The target was ubiquitin-related modifier 1 homolog from Strongyloidea, a member of the ubiquitin-like family. The sequence used may represent one domain of the protein.

Target sequence: MAGVHLNLEFSGGCEFLVGNQKEHKVTVPCDGDSVTVFELIRYVKEVMLKDCNRSDLLVEGGTVRPGVLVLVNECDWELLGCVRFTSHTTIFICNMYYKNHR

Its binding site consisted of hydrophobic side chains on strands and adjoining loops, bordered by acidic residues. The starting design was a 91-residue minibinder.

Starting sequence: EKYKILPAEDARFLADFVKENFAGFSKEKQIKIFATAVRHFFKYELGLFVAQEKFTKFLTDNWEEIEKGVEENKLQILASENGNVTYRLAQ

The binder's first helix and the following loop laid F13, F17, F22 and F25 across a target patch that included L69, L71, F92, C94, M96 and Y97. From the second helix, binder K29 and R39 formed salt bridges with target E74 and E78, respectively. All structures here were predicted, and every judgment about binding was computed from them rather than measured. Each variant was made from the best design so far, called the baseline, and compared with it.

## Variant 1: F25L, K29N, A37I, Q52H

The combination of F25L, K29N, A37I and Q52H ranked worse than the starting design. In the binder's loop, leucine at 25 still touched target E74 but no longer reached F92, while neutral N29 lost the salt bridge to E74. Binder I37 and H52 found target L69 and L79, but the binder shifted and loosened its hold around target C94. The new contacts apparently did not offset these losses.

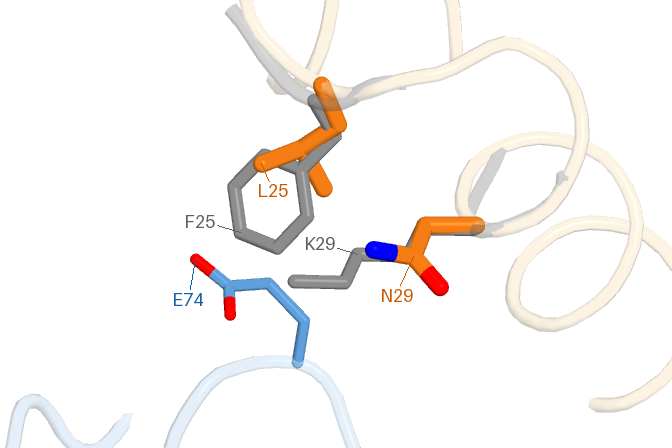
F25L and K29N near target E74, with the old binder laid onto the new pose, old side chains in gray, new ones in orange and target residues in blue. In every panel, a dashed line is a polar contact in that particular model; the description keeps to bonds found in a majority of the models.

## Variant 2: L14E, F17M, N21F, A37L

With L14E, F17M, N21F and A37L, predicted affinity fell sharply. The original residues had faced target L69, C94 and M96, but the variant could not be placed reliably, leaving no new contacts to interpret. A charge at binder position 14, beside hydrophobic target M96, may have been costly, although that edit was not isolated.

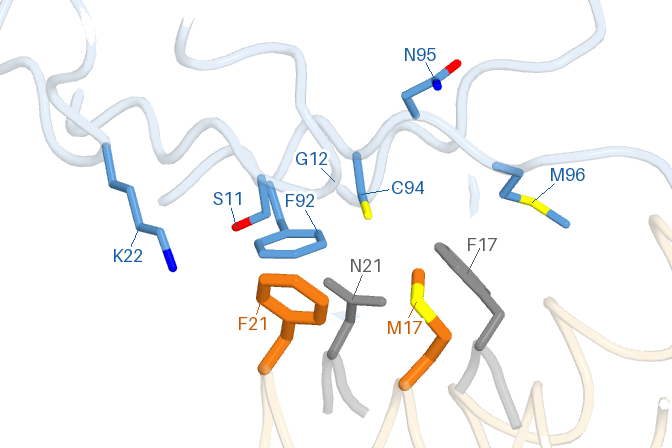
N21F and F17M near target S11, G12, F92, C94 and M96.

## Variant 3: F17M, V38L, E45W, F49L

Together, F17M, V38L, E45W and F49L raised predicted affinity, and this variant became the baseline. In the first helix, flexible M17 kept contact with target M96 and exchanged L69 and C94 for G12, while binder N21 gained target S11. In the second helix, W45 lay against target P66, G67 and Y97, where glutamate had only grazed Y97. Binder positions 38 and 49 made no lasting target contact before or after. No single edit could be credited.

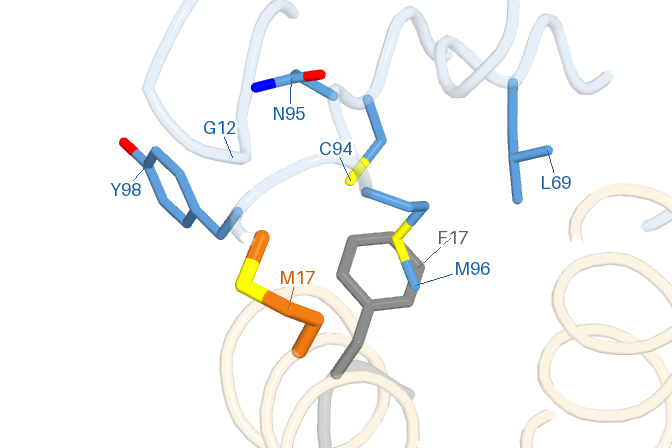
F17M among target G12, L69, C94 and M96.

## Variant 4: M17H, V18F, F25M, K29H

The set M17H, V18F, F25M and K29H was computed to be strongly unfavorable. Binder H17 added a hydrogen bond to the backbone of target N95, and F18 leaned on target M96. However, binder M25 lost target E74, and H29 offered that acid a hydrogen bond in place of a salt bridge. Weaker pairing with E74 may have outweighed the additions.

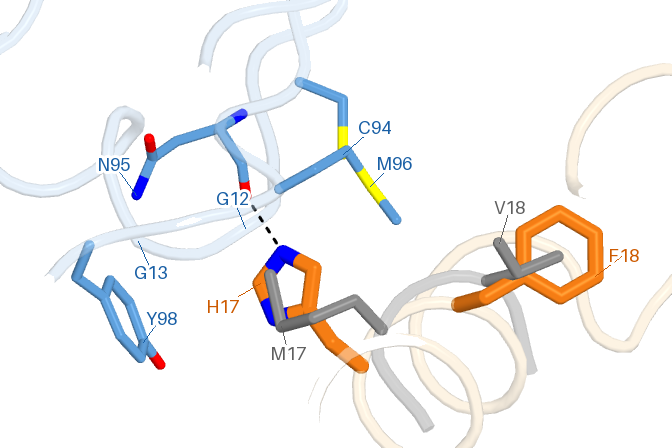
M17H and V18F beside target G12, C94, N95 and M96.

## Variant 5: L14Y, K29V, R39W, K43F

Introducing L14Y, K29V, R39W and K43F gave a design that ranked far worse, with no dependable placement on the target. In the baseline, binder L14 had touched target M96, and K29, R39 and K43 had formed salt bridges along the target's E74, D76 and E78. Hydrophobic replacements cannot complement those charges, which plausibly accounted for much of the decline.

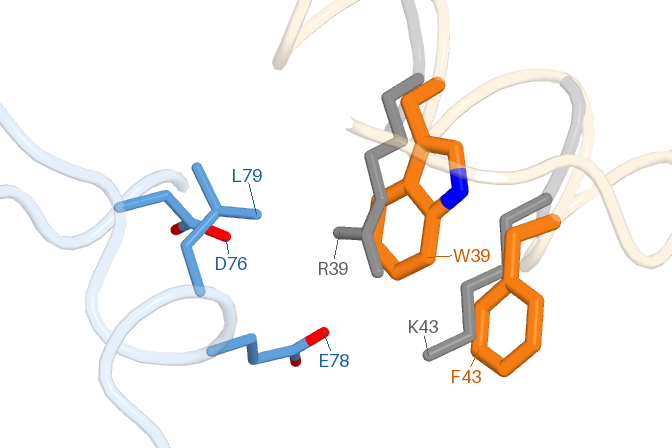
R39W and K43F near target D76, E78 and L79.

## Variant 6: M17L

M17L alone lowered predicted affinity. Leucine kept target M96 but touched C94 instead of G12. Elsewhere, binder F13 and H40 gained target M96, and binder T36 lost target L69. Unbranched methionine may have fitted the space beside the target's G12 loop more easily than branched leucine did.

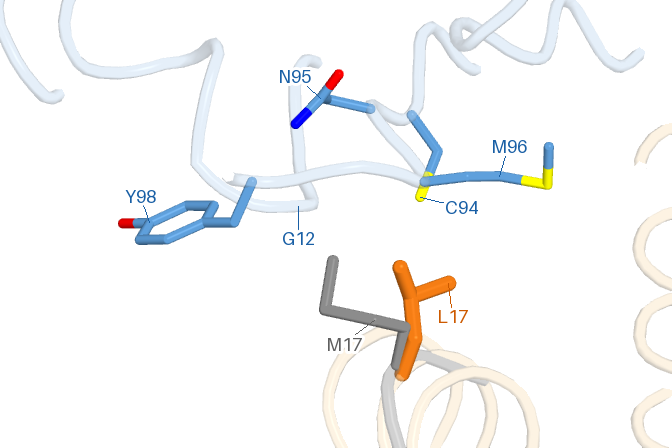
M17L beside target G12, C94 and M96.

## Variant 7: V85I

V85I left the ranking essentially unchanged and was not kept. This position in the binder's third strand had no stable target contact with either side chain. Binder R39 and H40 lost their polar links to target D76, an indirect change with no evident cost.

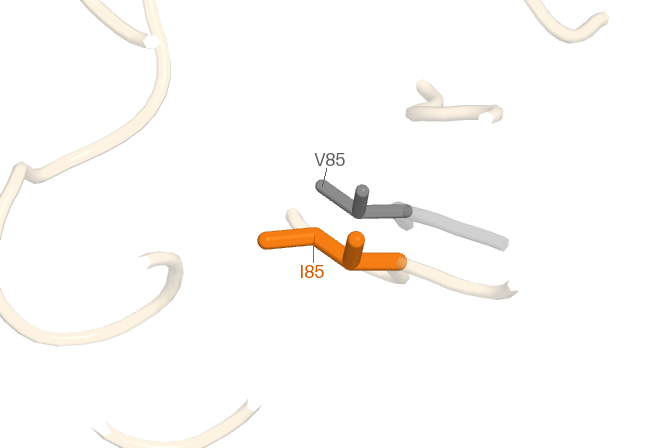
V85I, with no target residue close enough to be drawn.

## Variant 8: W45E

The reversion W45E was computed to be favorable and gave a new baseline, which retained F17M, V38L and F49L. Glutamate gave up tryptophan's contacts with target P66 and G67 but stayed against Y97 and hydrogen-bonded to it. Binder H40 also gained a hydrogen bond to the backbone of target P66, perhaps because the bulky ring had gone. The gain in variant 3 therefore seemed to have come from among its other edits.

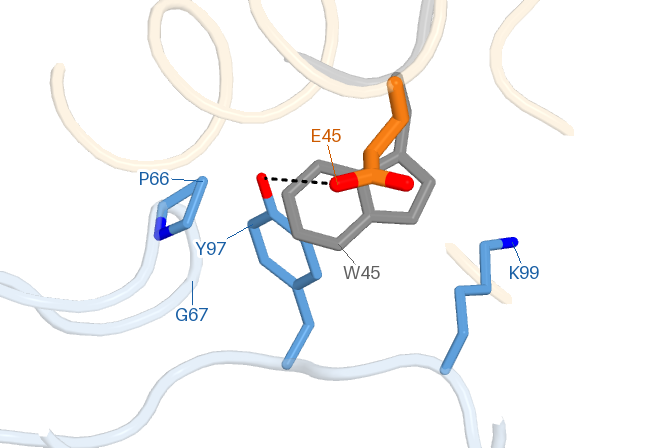
W45E near target P66, G67, Y97 and K99.

## Variant 9: F41D

After F41D, predicted affinity fell steeply. The phenylalanine, in the binder's second helix, had rested against target Y97, and the aspartate variant yielded no trustworthy complex. Replacing a large ring with a short, charged group probably removed useful nonpolar contact and may also have disturbed the binder's fold.

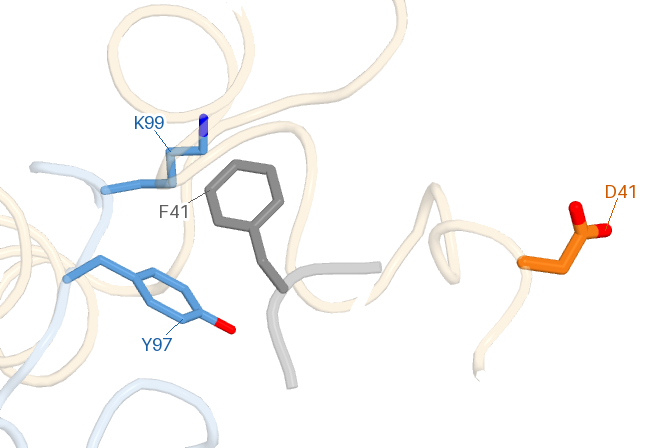
F41D near target Y97 and K99, with the variant laid onto the earlier design's pose.

## Variant 10: T36I

T36I ranked about level with the baseline and was not carried forward. Isoleucine preserved this second-helix position's contacts with target L69 and D76 and added L71, while binder E45 reached target K99. The threonine hydroxyl thus appeared dispensable, but extra hydrophobic contact brought no clear benefit.

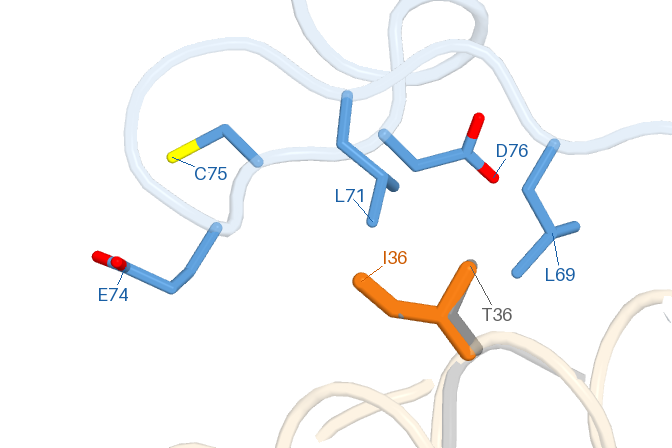
T36I facing target L69, L71 and D76.

## Variant 11: F22H, K29G, K43G, E45H

Combining F22H, K29G, K43G and E45H was computed to be highly unfavorable, and the binder's position became uncertain. Binder F22 had covered target L71, F92 and C94, the lysines had paired with target E74 and E78, and E45 had hydrogen-bonded to target Y97. Besides altering all of these, the edits put helix-weakening glycines into the second helix, so several causes were possible.

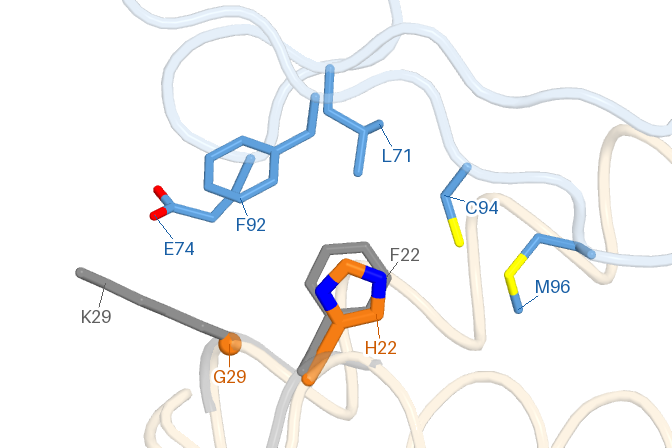
F22H and K29G near target L71, E74, F92 and C94, with the variant laid onto the earlier design's pose.

## Variant 12: M17L, F25M, T36V, R39N

The variant carrying M17L, F25M, T36V and R39N ranked far worse. Binder L17 lost target G12 and M25 lost target E74, although V36 added target L71. Short, neutral N39 gave up arginine's salt bridges to target D76 and E78 and its contact with L79. That loss likely compounded the cost already seen for M17L alone.

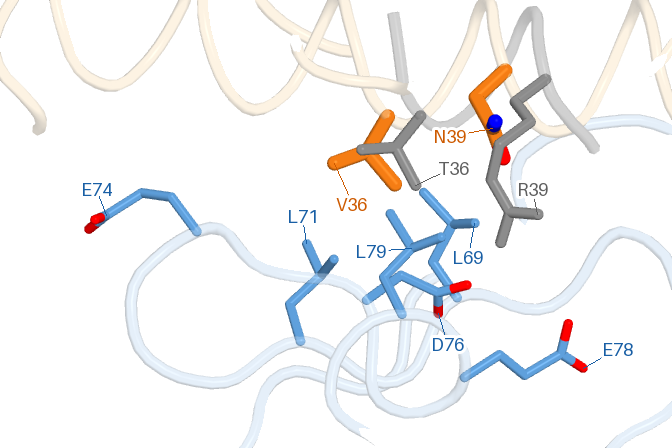
T36V and R39N near target L69, L71, D76, E78 and L79.

## Variant 13: F25R

F25R on its own caused a large fall in predicted affinity. Arginine formed a salt bridge with target E74 but abandoned F92. The binder shifted, with its F13 and L14 leaving target Y97 and its M17 leaving target G12. In this setting, a new charge pair seemed a poor substitute for the loop's aromatic ring.

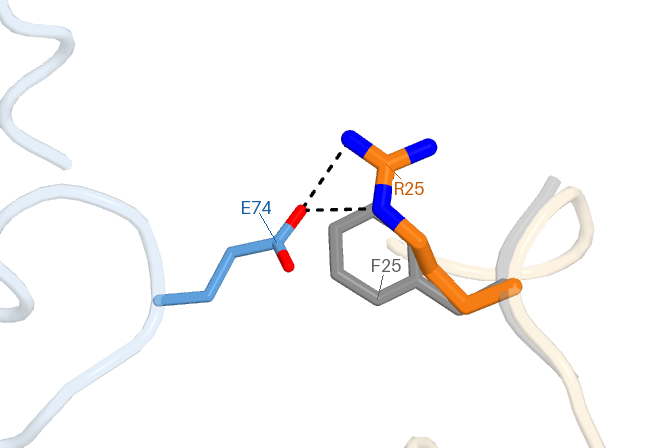
F25R beside target E74, with the old binder laid onto the new pose.

## Variant 14: F25K

F25K also ranked far below the baseline. Lysine likewise traded target F92 for a salt bridge with E74. Contacts along the first helix rearranged, with binder L14 losing target Y97 and M17 moving from target G12 to C94. This suggested that binder F25 helped to position the neighboring helix.

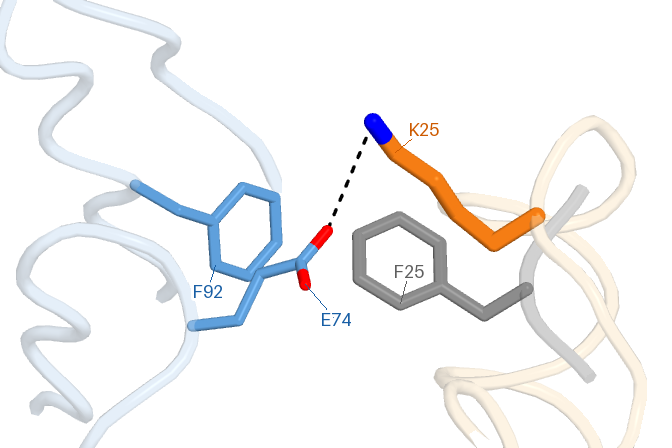
F25K near target E74 and F92.

## Variant 15: L14H, F25W, K29I, A37Q

With L14H, F25W, K29I and A37Q, predicted affinity dropped substantially. Binder W25 kept target E74 and F92, but I29 could not form the salt bridge to E74. Binder H14 lost target M96, which now met polar Q37. An aromatic residue at 25 was evidently not enough, and the lost charge pair or the more polar surroundings of M96 may have been responsible.

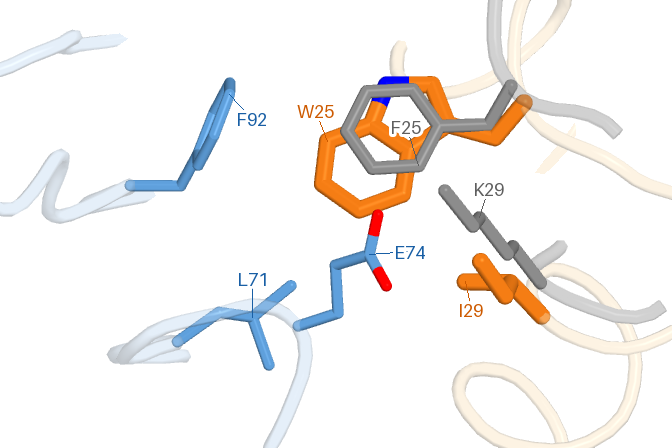
F25W and K29I near target L71, E74 and F92.

## Variant 16: M17K, F25R, K29S, Q30L

The edits M17K, F25R, K29S and Q30L left predicted affinity about the same, so the baseline stood. Binder K17 stayed against target M96 and hydrogen-bonded to the backbone of G12. Target E74 received a salt bridge from binder R25 and a hydrogen bond from S29, while binder L30 made no persistent contact. Since F25R alone had been so costly, its companions apparently compensated, perhaps by removing the nearby positive charge at 29 or by securing the first helix through K17.

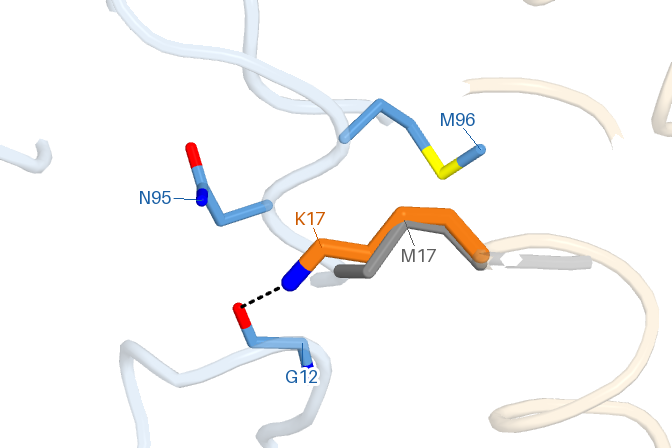
M17K beside target G12, N95 and M96.

## The final design and the target's preferences

The best design was variant 8, which carried F17M, V38L and F49L and ranked far better than the start. Only position 17 among these touched the target steadily, but their contributions were never separated.

Final sequence: EKYKILPAEDARFLADMVKENFAGFSKEKQIKIFATALRHFFKYELGLLVAQEKFTKFLTDNWEEIEKGVEENKLQILASENGNVTYRLAQ

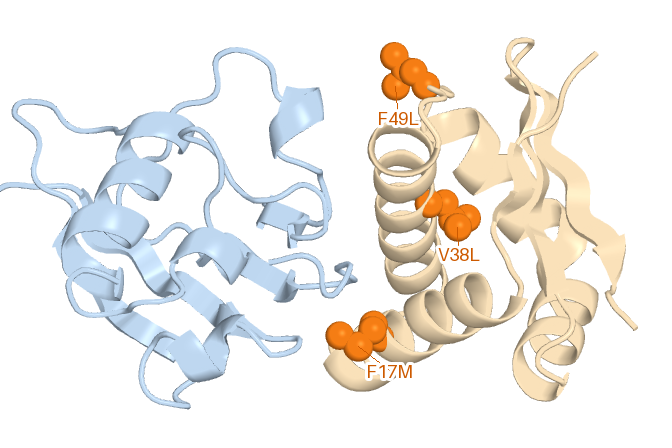
The final complex, with the target in pale blue, the binder in pale orange and side chains that differ from the start as orange spheres.

The predictions favored nonpolar coverage of the target's hydrophobic patch: binder F22 and F25 around target F92, L14 and M17 on target M96, and F13 and F41 against target Y97. At binder position 17, methionine was preferred to leucine. At 45, a glutamate hydrogen-bonding to target Y97 was preferred to tryptophan, while 36 accepted threonine or isoleucine.

They also favored positive side chains along the acidic border, with binder K29 facing target E74, R39 facing D76 and E78, and K43 facing E78, although that evidence came from combined edits. The changes to avoid were aspartate at 41, an uncompensated positive charge at 25, and removal of basic residues without another partner for the target's acids. Added contacts did not reliably raise predicted affinity, particularly when they came at the expense of existing ones.